How can a small protein hold on to a mostly helical surface where greasy side chains lie among charged ones? It has to cover the nonpolar patches without stranding a charge away from water or a partner. That is the problem posed by this site on a Fis family transcriptional regulator from Caballeronia humi.

Target sequence: MEELTQTAPYARAMTLPVAPAIATELALVYHVILEAMRGGYGNEAHLGSMLQLTIRTLLIGEKGRVRLKQHVFREAQNGIVRCRLAGMRTGSWTPDPATYETLCEVLATFDRQLAVTPFYEFMLVNEEVNASIARRKAKAAKKDAKSG

Starting minibinder, 72 residues: DFEEIARRRRERADENKEALRKLPPDGKRHILKFLEKKHRSSDFSNPLERALIEVWIDVVRDAIEDDDDDDD

Predicted structure:
Amino acid sequence: MEELTQTAPYARAMTLPVAPAIATELALVYHVILEAMRGGYGNEAHLGSMLQLTIRTLLIGEKGRVRLKQHVFREAQNGIVRCRLAGMRTGSWTPDPATYETLCEVLATFDRQLAVTPFYEFMLVNEEVNASIARRKAKAAKKDAKSG
Amino acid sequence: DFEEIARRRRERADENKEALRKLPPDGKRHILKFLEKKHRSSDFSNPLERALIEVWIDVVRDAIEDDDDDDD
Repeated sequence: MEELTQTAPYARAMTLPVAPAIATELALVYHVILEAMRGGYGNEAHLGSMLQLTIRTLLIGEKGRVRLKQHVFREAQNGIVRCRLAGMRTGSWTPDPATYETLCEVLATFDRQLAVTPFYEFMLVNEEVNASIARRKAKAAKKDAKSG
Repeated sequence: DFEEIARRRRERADENKEALRKLPPDGKRHILKFLEKKHRSSDFSNPLERALIEVWIDVVRDAIEDDDDDDD
């Protein structure tokens, strides 16, 4: 009985959104990355983090808890592609102003999602994204071996 | 498991603090604006939640103050 009593609040916490302070801390990571990129201190890993944020925010948005502006996410992905091409060519990973504004909107959407989305749903999406990345890496490795 | 979660959070916070200090002044002010908005608009269920956000506000304000000192 003691074990069940100690488990009940824990299980309920998984069905609630993260606490506001934790949500703020999670969002802050991406705010710092984006401002670093705008300020000229960005790198390829920063851009990768913004891509993952964009994809995760889109997938969470499919739950319908927070309204998504679909054009924002299309523009974000297109802007990230432009930023990657420029970075590979020039070494500068600074997003153009339109991409910066669009990524700010993605991040604002993510922040709203953290306030209303049960924590377990973020965990499920994270697992799906990680599995998708693993599948893409395995597929690419297979293609390279076949071509070699 | 609990120790691993706490360790990862501490490491992330330390890395984020370092990255924050390197931001240009307008970037730091943008971050402060975000934190102040969260501080005003969040429905805190307990004072510890409020205090944690206030810690981050202080970190950012200290970083901005350091920039002002360097400008002198």

All structures here are computed, and the effects on binding are estimates that no experiment has checked. Each round makes one or two swaps in the template, the best design so far, and is judged against it.

## Round 1: Two nonpolar swaps

What does F34L/I53M do in the binder's second and third helices?

Result: Predicted binding is much weaker. In the template, F34 lies against target T24, L28 and H31, while I53 meets target A21 and T24. The variant has no reliable placement, and neither swap can be blamed alone.

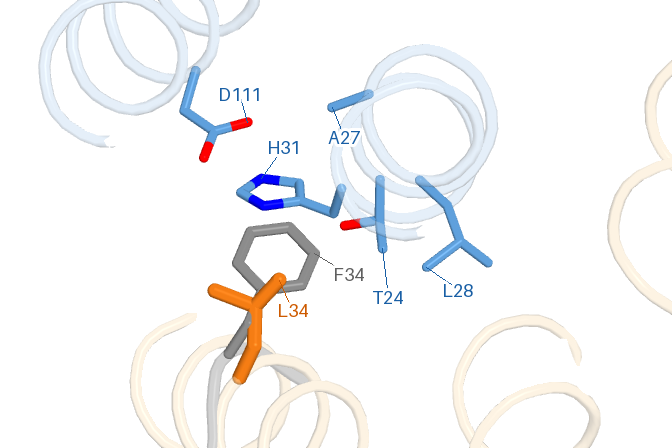
F34L near target T24, L28 and H31, with the old side chain gray, the new one orange and target residues blue. In every panel, a dashed line is a polar contact in that particular model; the text counts only contacts that most of the models share.

## Round 2: Tryptophan at 31

What if the methionine has a different partner, in I31W/I53M?

Result: This is a far poorer predicted binder. Binder I31 nestles among target L28, H31, V32 and E35; the variant finds no convincing fit. Tryptophan may be too bulky there, although I53M could also contribute.

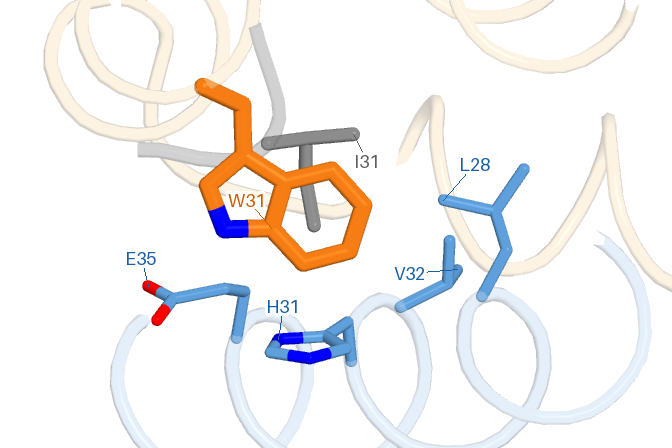
I31W laid onto the earlier pose, near target L28, H31, V32 and E35.

## Round 3: Positions 9 and 63

How does R9W/A63V fare?

Result: It is greatly inferior by the score. The first helix gives up R9 and its salt bridge to target E25, which tryptophan cannot supply. Binder A63 has no steady contact to lose, and the variant's position is uncertain.

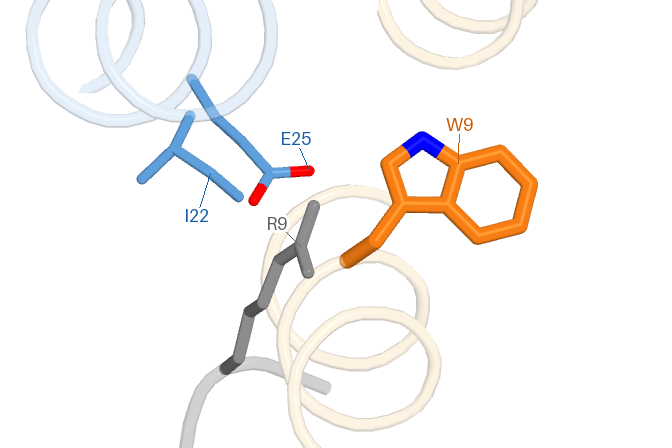
R9W laid onto the earlier pose, near target I22 and E25.

## Round 4: Two tyrosines

What follows from N16Y/L20Y in the first helix?

Result: The pair is predicted to impair binding severely. Binder N16 rests on target V29 and V32, whereas Y16 only grazes E25 and V29. Y20 keeps the leucine's contact with target V32. Contacts shift on the other binder helices too, suggesting that the rings disturb the overall seating.

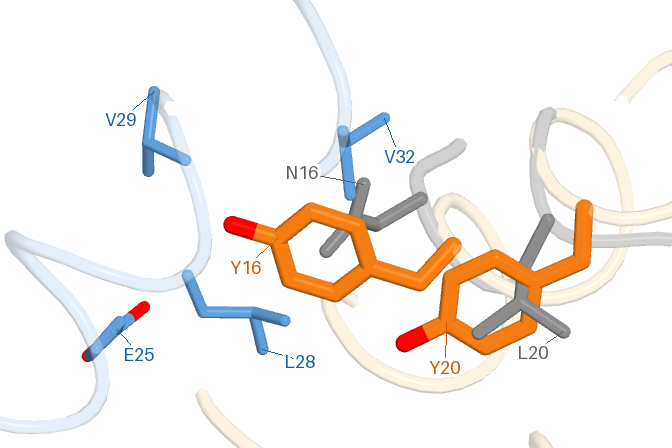
N16Y/L20Y near target E25, V29 and V32, with the old binder laid onto the new pose.

## Round 5: A loop and a helix

Suppose one ring is added and another removed, with L23Y/F34M?

Result: The variant is predicted to bind far more weakly. Binder loop residue L23 normally touches target E35 and A36. With both it and F34 replaced, no dependable arrangement emerges, so their effects cannot be separated.

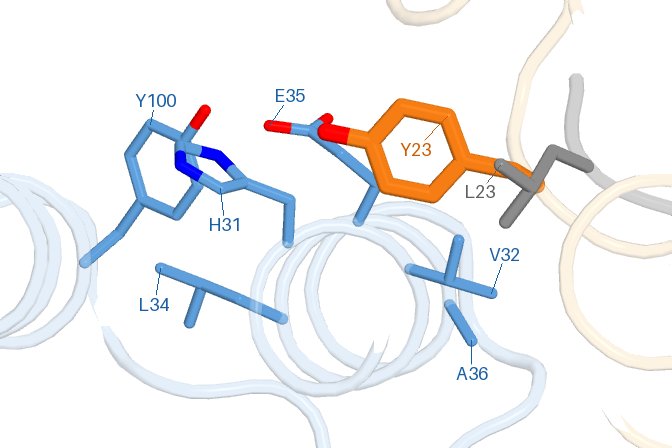
L23Y laid onto the earlier pose, near target V32, E35 and A36.

## Round 6: Positions 34 and 56

What happens with F34L/W56N?

Result: Predicted binding is much weaker. Binder W56 covers target E25 and L28 and hydrogen-bonds to E25. Asparagine is probably too short to do both jobs, but F34 also changes, and the variant cannot be placed reliably.

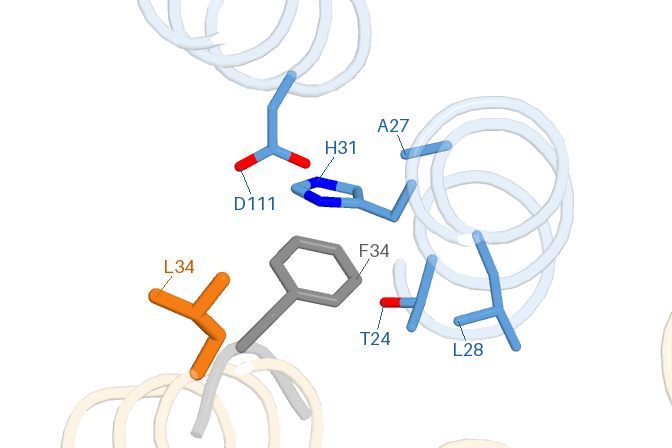
F34L laid onto the earlier pose, near target T24, L28 and H31.

## Round 7: Glutamine at 9

What does R9Q do alone?

Result: It makes a poorer predicted binder. The salt bridge to target E25 disappears, Q9 merely brushes target I22, and binder N16 loses touch with target V32. A neutral polar group seems an inadequate substitute for the charge.

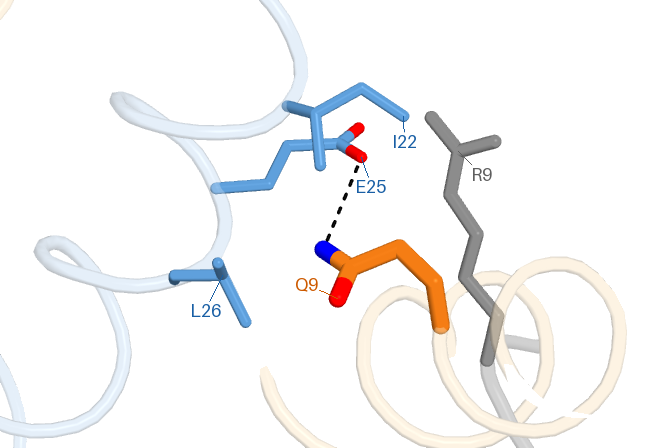
R9Q near target I22, E25 and L26.

## Round 8: Arginine in the loop

How does the binder respond to P24R?

Result: Predicted binding is stronger, and this becomes the template. Binder P24 contacts target G39 and Y41, while R24 keeps only G39. However, binder H30 gains hydrogen bonds to target R38 and Y100. Removing the rigid proline may let the next helix settle differently.

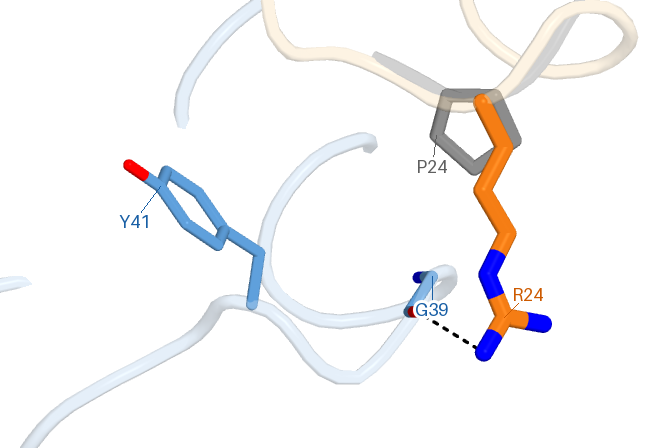
P24R near target G39 and Y41.

## Round 9: Histidine at 34

What comes of exchanging rings with F34H?

Result: The swap is predicted to impair binding sharply. No trustworthy pose remains to replace the fit of F34 against target T24, L28 and H31. This single swap shows that the position is sensitive, perhaps because histidine is too small and polar for it.

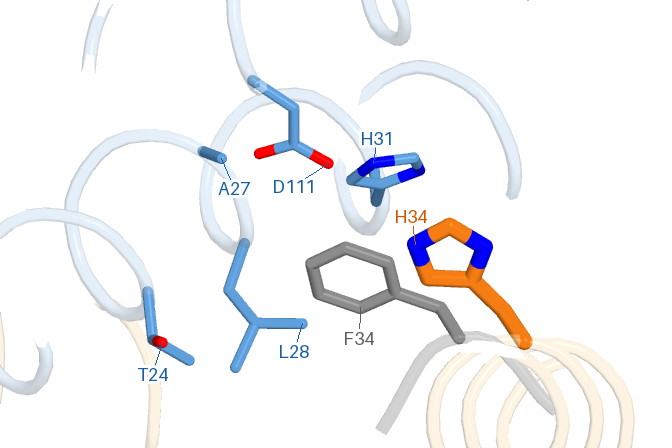
F34H near target T24, L28, H31 and D111.

## Round 10: Two charges

How about F34K/L48E?

Result: It is far inferior by the score. Lysine could in principle pair with target D111, but the model settles on no clear complex. Since binder L48 has no steady target contact, losing the ring at 34 is the likelier cause.

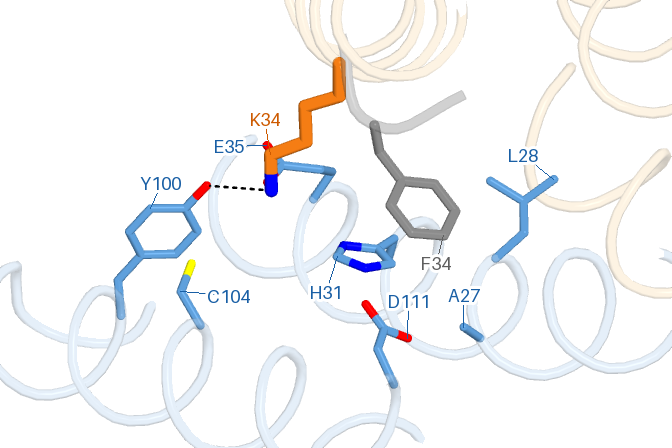
F34K near target L28, H31, E35 and D111.

## Round 11: Along the second helix

What does H30R/F34Y bring?

Result: The pair is predicted to bind more tightly, and both swaps join the template. Y34 keeps target T24 and H31 and adds a hydrogen bond to D111. It leaves target L28, which binder L35 now touches. R30 lies against target E35 and R38, giving up the histidine's hydrogen bonds in this model and approaching R38's like charge. The tyrosine hydroxyl is a plausible source of the gain, but neither swap is tested alone.

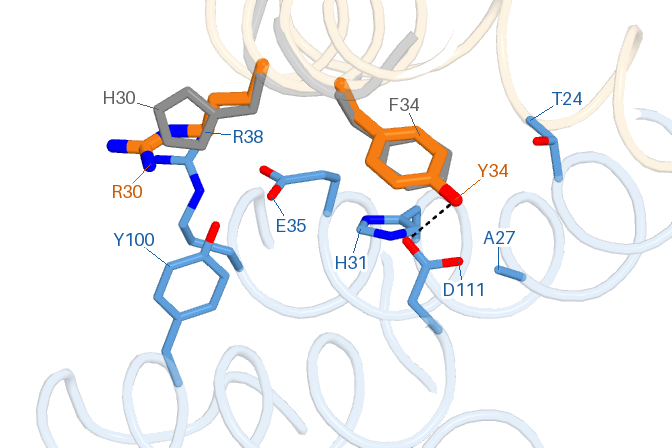
H30R/F34Y near target T24, H31, E35, R38 and D111.

## Round 12: Positions 27 and 31

Where does G27A/I31K lead?

Result: It gives a much poorer predicted binder. G27 only skims target E35 and R38, while I31 sits against target H31, V32 and E35. The variant has no credible placement. Burying lysine's charge may be costly, and alanine could add crowding.

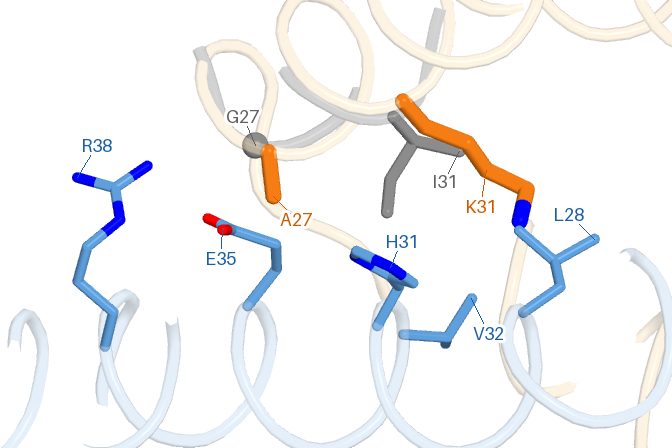
G27A/I31K laid onto the earlier pose, near target H31, V32, E35 and R38.

## Round 13: Two asparagines

What is the effect of L48N/D72N?

Result: The pair is superior by the score and is carried forward. Neither position, in the third helix or the tail, touches the target steadily before or after. The contacts do not explain this gain.

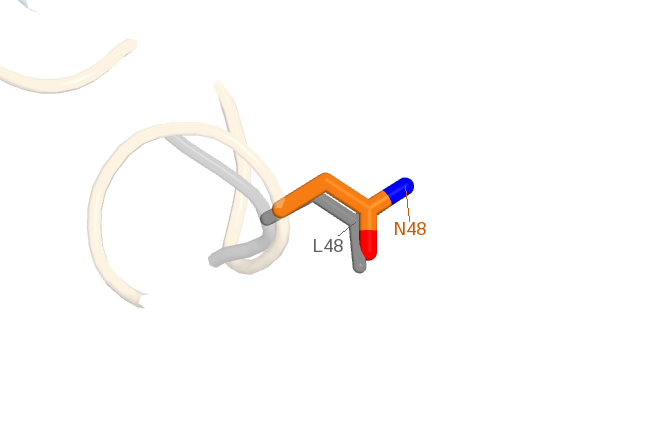
L48N, with no target residue close enough to be drawn.

## Round 14: Phenylalanine at 9

How does R9F/K22Q compare?

Result: Predicted binding is weaker. F9 hardly reaches target E25, where R9 forms a salt bridge. Binder position 22 just grazes target Y41 either way, so the missing bridge is the more likely explanation.

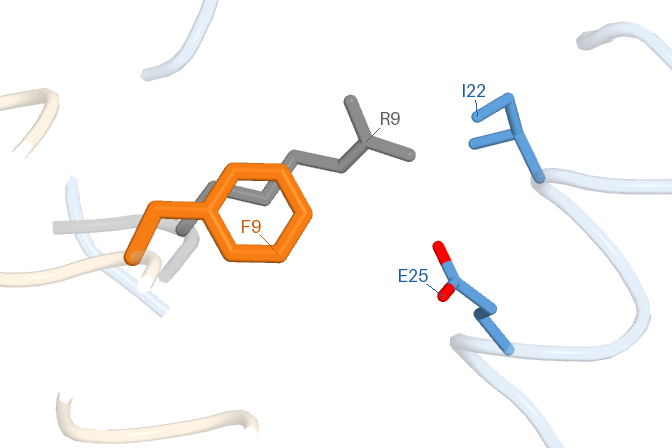
R9F near target I22 and E25.

## Round 15: Positions 9 and 66

And if the pairing is R9F/D66E?

Result: It is predicted to bind more weakly. This time F9 does settle against target I22, E25 and L26, while binder position 66 still has no steady contact. The added packing apparently fails to repay the lost charge pair.

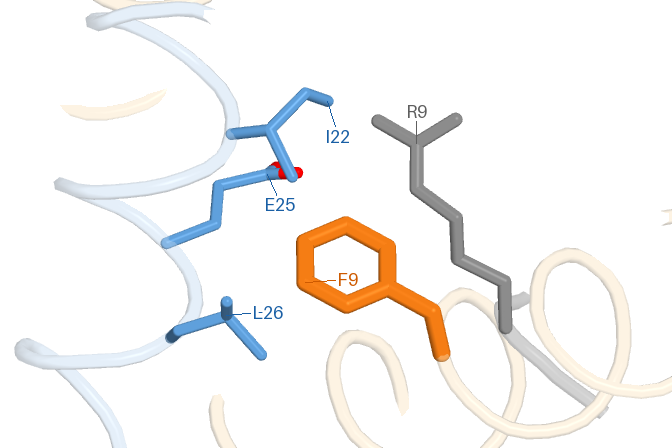
R9F near target I22, E25 and L26.

## Round 16: Positions 18 and 22

What does E18P/K22Q do to the first helix?

Result: It is predicted to impair binding greatly. Position 18 has no steady target contact, and 22 still skims target Y41. Yet binder N16 loses target V29 and V32, and binder L20 loses V32. Proline, lacking a backbone hydrogen-bond donor, probably distorts the helix that carries them.

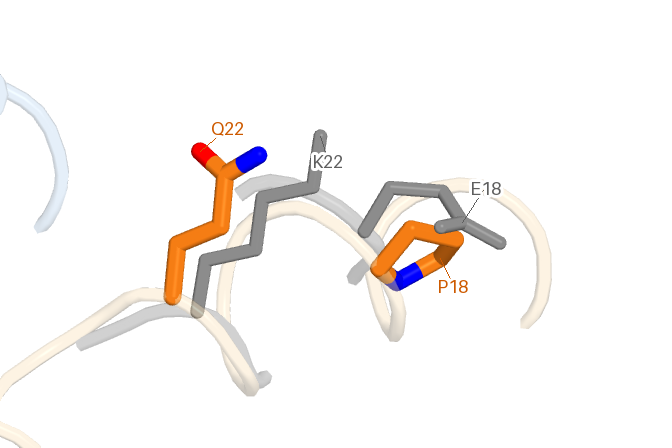
E18P/K22Q, with no target residue close enough to be drawn.

## What the target wants

The best design comes from round 13. It carries P24R/H30R/F34Y/L48N/D72N and is a far better predicted binder than the start, with a confidently modelled interface.

Final sequence: DFEEIARRRRERADENKEALRKLRPDGKRRILKYLEKKHRSSDFSNPNERALIEVWIDVVRDAIEDDDDDDN

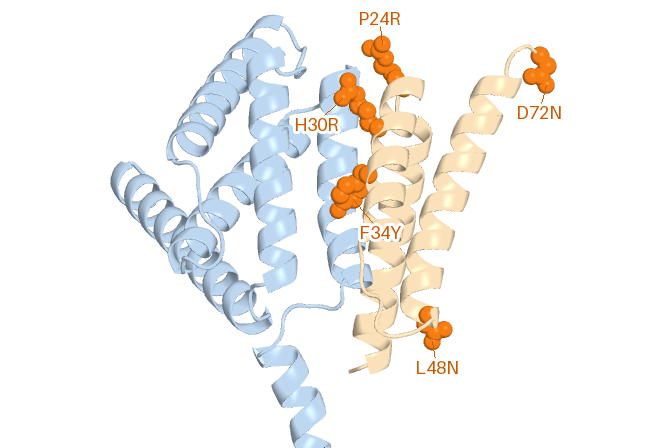
The final complex, with the target pale blue, the binder pale orange and side chains that differ from the start as orange spheres.

The predictions favor a nonpolar center, with binder I31 against target H31 and V32, L35 and W56 on target L28, and I53 on target A21 and T24. Of these, I31, I53 and W56 are changed only in paired swaps and L35 never, so their individual needs remain uncertain. At binder position 34, a six-membered aromatic ring is favored, and tyrosine can also hydrogen-bond to target D111.

Around that center, the models favor complementary charges: binder R9 with target E25, binder D26 with target R38, and binder K38 with target D111. They also prefer arginine to proline at binder position 24, and a first helix that keeps N16 and L20 against target V32.

On the binder, the predictions argue against removing the charge at 9, placing histidine or a nonaromatic residue at 34, adding bulk or charge at 31, putting tyrosines at both 16 and 20, and introducing proline within the first helix.